# Tuning a minibinder against an ASCH domain-containing protein

The starting design is a 93-residue minibinder set against an ASCH domain-containing protein from Nitrososphaerota.

Target: MRRIIRFKPEYLDLILKGLKTSTIRPGDGGEYAKELILTDGNRRIAAELLAVEVMTLREAVNTRYRLEGYSSPEELYQSIKKIYNSLGPDDPVTIIHFDPKT

Starting design: MTFRVVPLSSGSFVKLIETDEDQARRFMEIMKARQSSLPESARERLRREGLEAAFTEGNLLVARRGSRIFILEVPSEEELEARVEEAIEELLQ

The binder's first helix lies across the target's E48 to A51, H97 and D99, and reaches toward L67. Its N-terminus and first two strands meet the target strand around V52, while later residues face the target helix carrying E59, T63, R64 and R66.

All structures and outcomes here are computed, and none is confirmed by experiment. Each mutant is compared with the parent sequence, meaning the best design so far.

## 1. F27I

The model suggests that F27I lowers affinity for the target. In the binder's first helix, F27 rests on the target's L50, A51 and H97, whereas the mutant has no reliable placement. A smaller, branched side chain probably covers this patch less well than a flat ring.

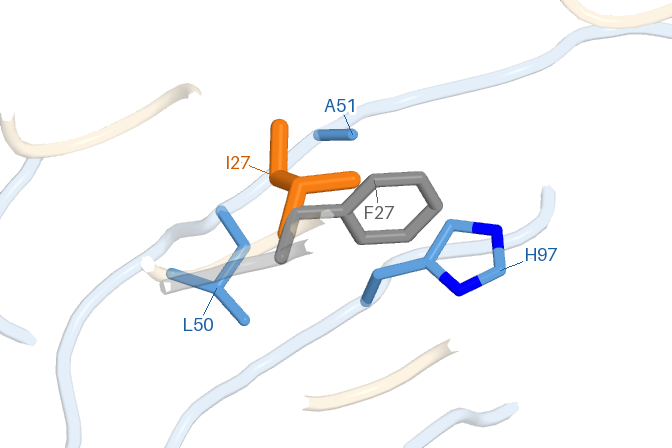
F27I overlaid on the parent's pose by target L50, A51 and H97, with the old side chain gray, the new one orange and target residues blue. In every panel, a dashed line is a polar contact in that particular model; the text counts only contacts that most of the models share.

## 2. I71V

According to the prediction, I71V makes the binder worse at holding the target. I71, in the binder's fifth strand, only grazes the target's E53 and R64, yet removing one methyl group leaves the binding mode uncertain. Such marginal contacts do not explain the loss.

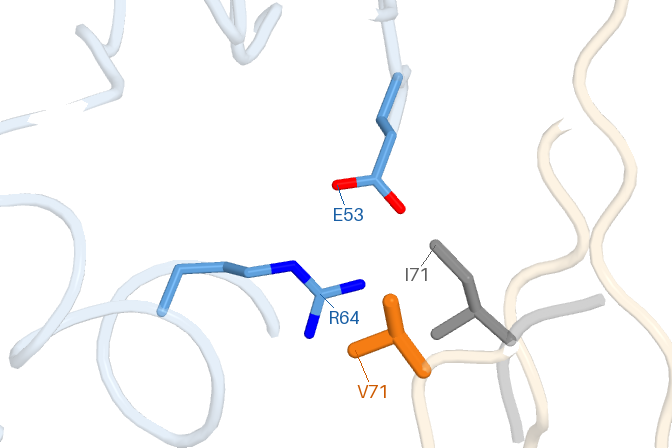
I71V near target E53 and R64.

## 3. I30Y

By the model's reckoning, the I30Y mutant is a weaker binder than the parent sequence. I30, a helical turn beyond F27, sits against the target's T21 and D99. No trustworthy complex emerges with tyrosine, whose longer ring may be too bulky here.

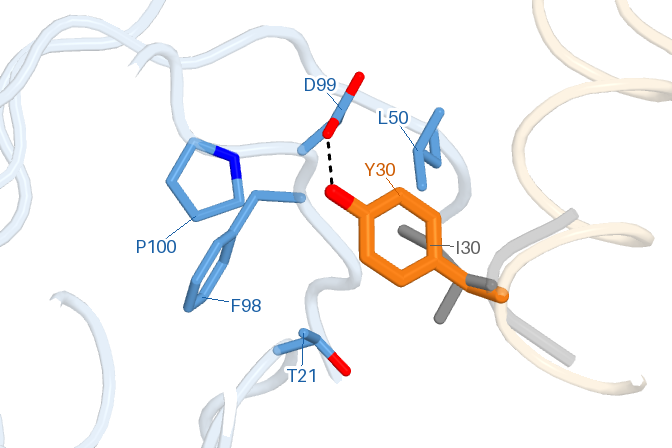
I30Y with target T21, L50 and D99.

## 4. E73L

The predicted interaction of the E73L mutant loses strength against the parent sequence. E73, in the binder's fifth strand, touches the target's T63 and lies near the like-charged E59. Leucine removes that potential repulsion, but the mutant cannot be placed with confidence. A polar side chain may suit this charged surface better.

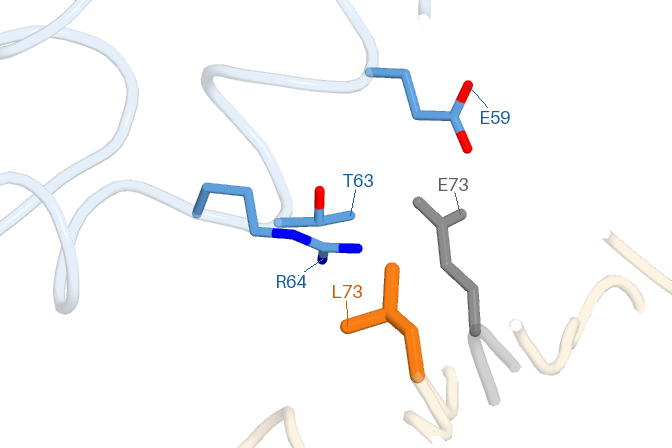
E73L facing target E59, T63 and R64.

## 5. R26H

Modelling suggests that R26H leaves affinity lower than before. From the first helix, the binder's R26 forms salt bridges with the target's E48 and D99. Histidine is shorter and mostly neutral, so it probably cannot link both acids, and the mutant's docking is uncertain.

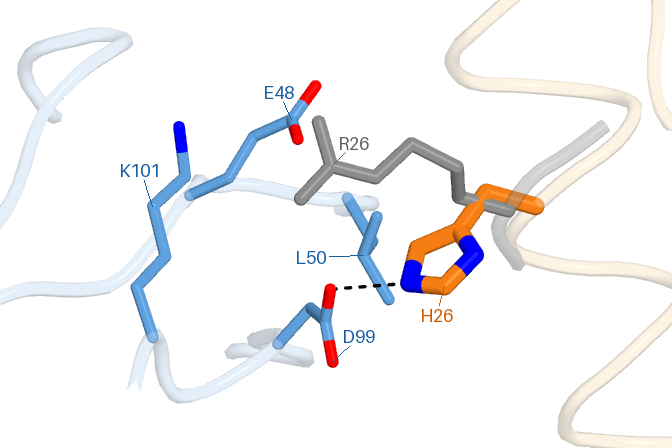
R26H beside target E48, L50 and D99.

## 6. I17L

I17L is predicted to worsen the binder's hold on the target. I17, in the binder's second strand, lies against the target's A51, while the mutant finds no dependable pose. Leucine has the same volume but lacks branching at the beta carbon, so shape or strand preference may matter.

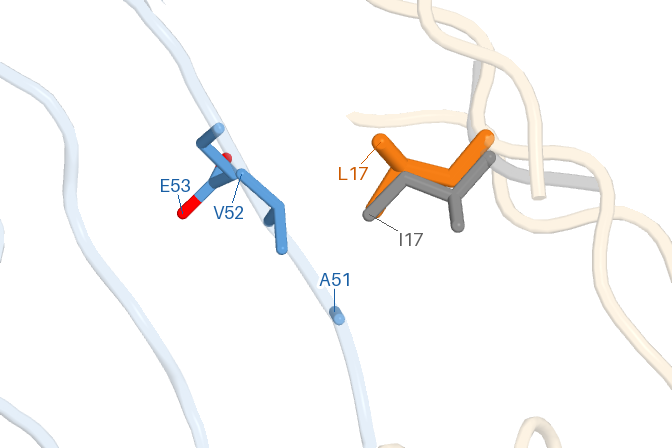
I17L alongside target A51, V52 and E53.

## 7. Q23W

In the model, the Q23W mutant binds more weakly than the parent sequence. Q23, early in the binder's first helix, hydrogen-bonds to the backbone of the target's L49. The mutant's position is unresolved, perhaps because the rigid indole cannot make that bond without crowding its neighbors.

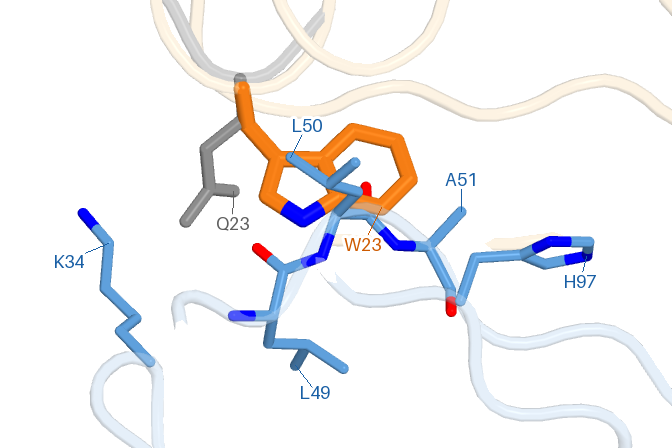
Q23W overlaid on the parent's pose, with target K34, L49 and L50.

## 8. F13H

The computed interaction of the F13H mutant gains strength over the parent sequence. Neither side chain at this position in the binder's second strand makes a lasting target contact. Elsewhere, the binder's R26 now packs against the target's D99, but the cause of the gain is unclear and probably indirect. F13H joins the parent sequence.

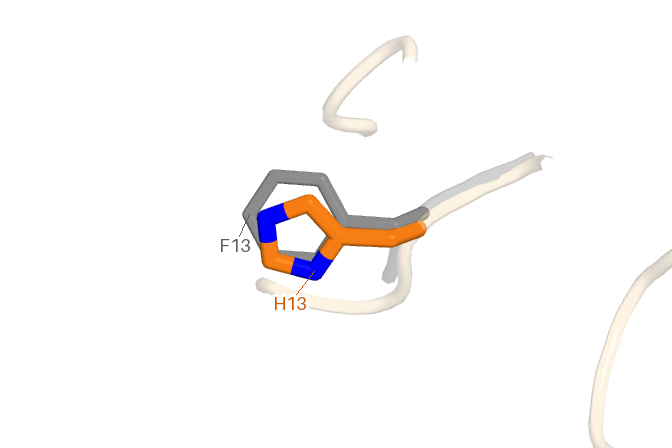
F13H, with no target residue close enough to draw.

## 9. F27G

The model suggests that F27G leaves affinity far lower than before. Glycine removes the whole side chain that covers the target's L50, A51 and H97, and no convincing complex results. It may also loosen the binder's helix.

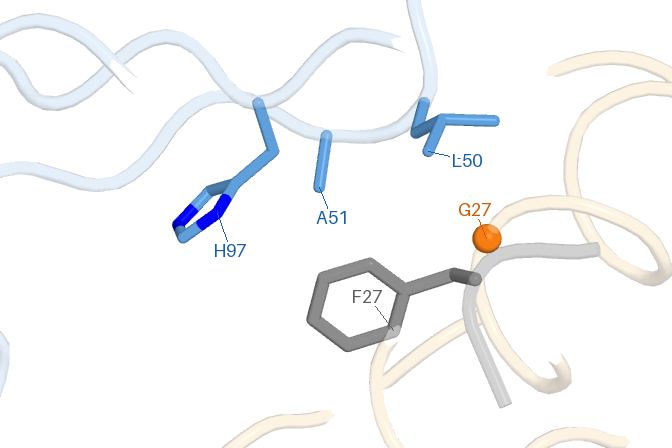
F27G opposite target L50, A51 and H97.

## 10. F27I

According to the prediction, F27I, now combined with H13, makes the binder much worse at holding the target. The ring's contacts with the target's L50, A51 and H97 again give way to an uncertain pose. Hydrophobicity alone appears insufficient, and phenylalanine's broad face is probably what fits.

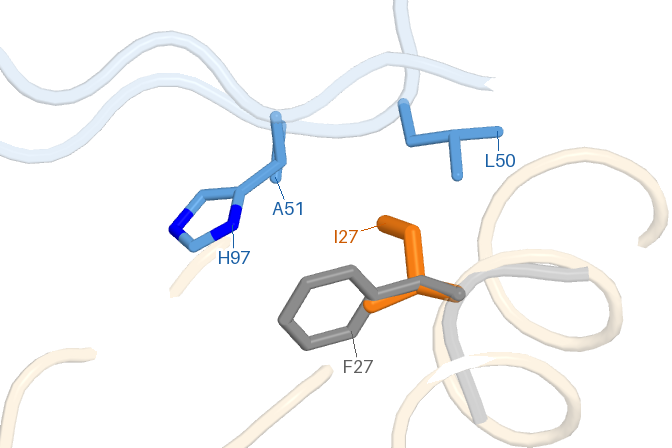
F27I overlaid on the parent's pose, with target L50, A51 and H97.

## 11. Q23R

By the model's reckoning, the Q23R mutant is a much stronger binder than the parent sequence. Arginine keeps glutamine's hydrogen bond to the target's L49 backbone, adds a salt bridge to E48, and packs against K34 and L50. Unlike tryptophan, it offers flexible reach and a positive charge, which likely explains the gain.

There are apparent costs. R23 lies near the target's like-charged K34, the binder's D20 loses its salt bridge to that lysine, and the binder's D22 sits close to the target's acidic E48. Q23R is carried forward alongside F13H.

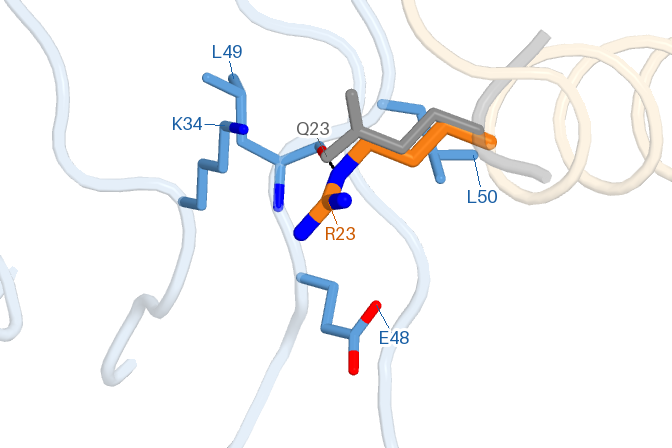
Q23R among target K34, E48, L49 and L50.

## 12. F3L

The modelled interaction of the F3L mutant loses considerable strength against the parent sequence. In the binder's first strand, leucine touches the same target residues as phenylalanine, E53 and V54. The contacts alone therefore give no explanation, although the ring may provide more surface.

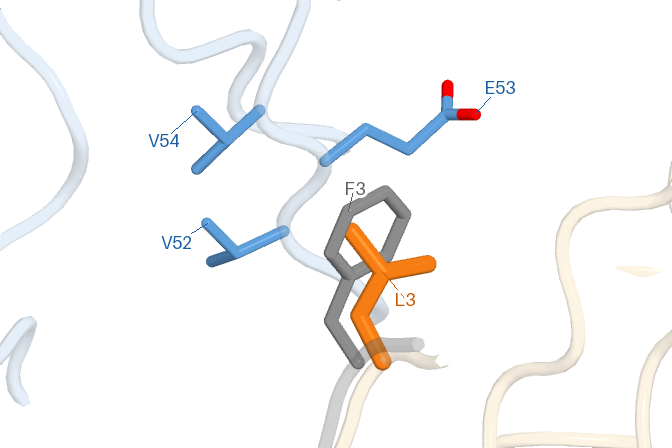
F3L against target V52, E53 and V54.

## 13. I17V

Modelling suggests that I17V leaves affinity about where it was. Valine preserves the contact with the target's A51. It shares isoleucine's beta branch, which leucine lacks, so branching seems to matter more than size here. The parent sequence retains I17.

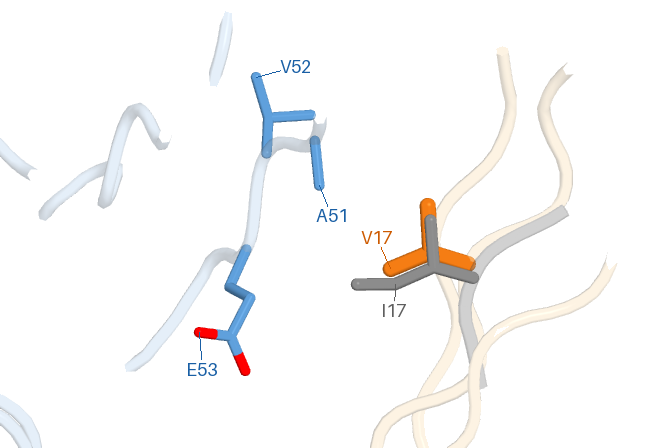
I17V alongside target A51, V52 and E53.

## 14. R26E

R26E is predicted to make the binder far worse at holding the target. The parent's R26 packs against the target's E48 and L50 and pairs with both E48 and D99. Glutamate would put a negative charge between those acids, and the mutant has no reliable pose. Together with R26H, this points to a need for a long, positive side chain.

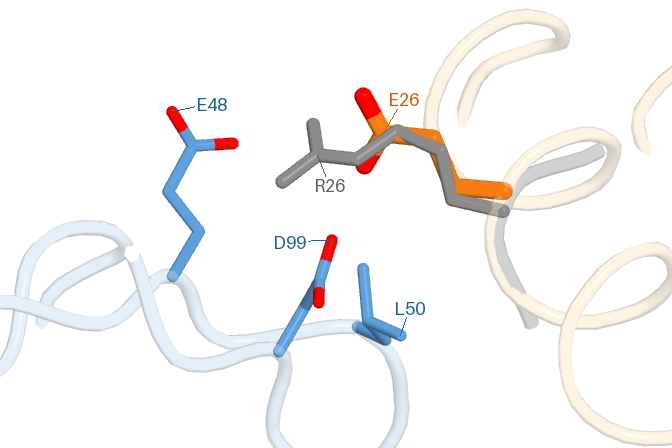
R26E overlaid on the parent's pose, with target E48, L50 and D99.

## 15. E57D

In the model, the E57D mutant binds more strongly than the parent sequence. In this binder loop, E57 rests against the target's R66, and aspartate keeps that contact while adding a backbone hydrogen bond to it. The binder's N59 also gains a hydrogen bond to the target's T63 backbone, although the binder's E73 now lies near the target's like-charged E53. The shorter side chain may let the loop settle against the helix. E57D enters the parent sequence.

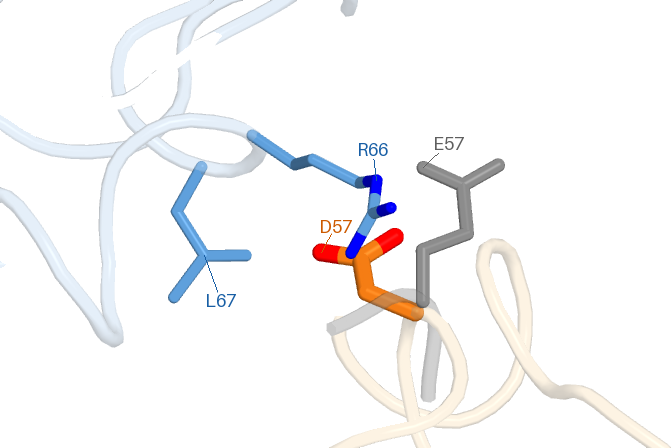
E57D beside target R66 and L67.

## 16. K15P

The predicted interaction of the K15P mutant falls far below that of the parent sequence. K15, in the binder's second strand, forms a salt bridge with the target's E59 despite the nearby positive R64. Proline merely brushes the target's E53 and R64, and the bond from the binder's N59 to the target's T63 disappears. Small packing gains by the binder's M1 and R23 do not compensate. Both the lost charge and a distorted strand could contribute.

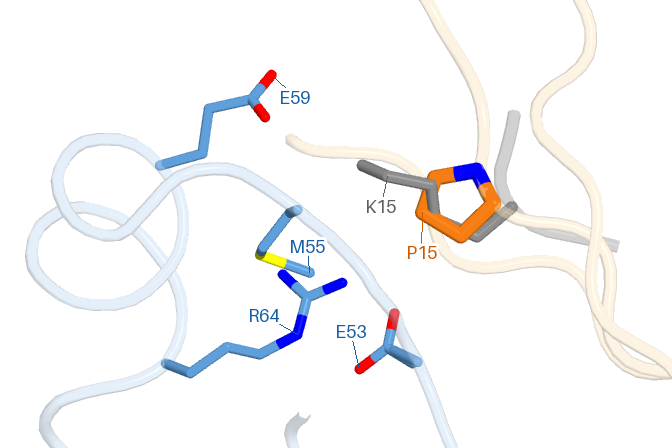
K15P with target E53, M55, E59 and R64.

## 17. R34N

The model suggests that R34N sharply lowers affinity. From the first helix, the binder's R34 hydrogen-bonds to the target backbone at L19 and R66 and lies against L67. Asparagine, probably too short, only skims R66 and L67. The binder's D57 gains a salt bridge to the target's R66, but D57 and N59 lose their backbone hydrogen bonds, and the binder's I30 leaves the target's D99.

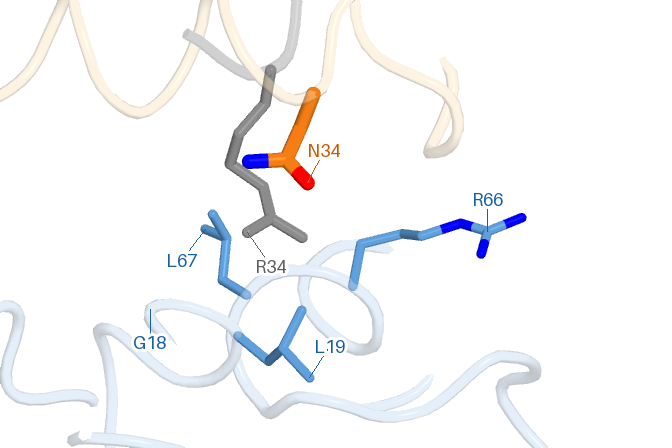
R34N near target G18, L19, R66 and L67.

## What this target wants

The best design combines F13H, Q23R and E57D. Its modelled interface is confident, and it is predicted to bind far better than the start.

Final design: MTFRVVPLSSGSHVKLIETDEDRARRFMEIMKARQSSLPESARERLRREGLEAAFTDGNLLVARRGSRIFILEVPSEEELEARVEEAIEELLQ

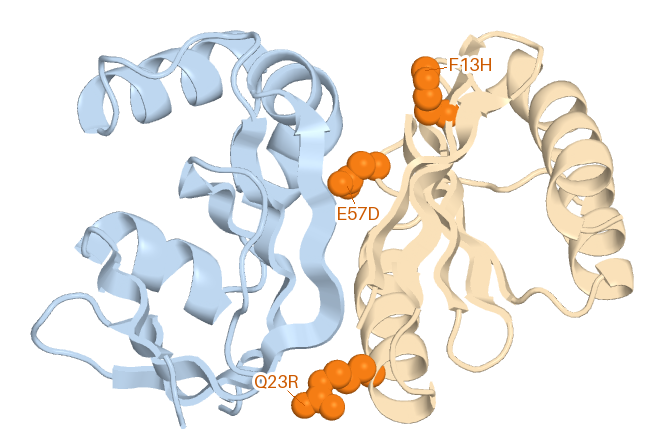
The final complex, with the target pale blue, the binder pale orange and side chains that differ from the start as orange spheres.

The predictions favor a first helix in which three arginines flank a hydrophobic center. The binder's R23 and R26 meet the target's E48, with R26 also reaching D99, while R34 bonds to the backbone at L19 and R66. Between them, F27 covers the target's L50, A51 and H97, and the compact I30 fits against T21 and D99.

In the binder's strands, the predictions favor phenylalanine at 3, a beta-branched residue at 17, and lysine at 15 opposite the target's E59. They prefer aspartate at loop position 57, beside the target's R66. Histidine at 13 and isoleucine at 71 are also preferred, though direct contacts do not explain why.

The changes to avoid, by these predictions, are shortening the arginines or reversing the charge at 26, removing the rings at 3 and 27, and adding bulky aromatics at 23 or 30. Proline at 15 and leucine at 17 or 73 are disfavored as well.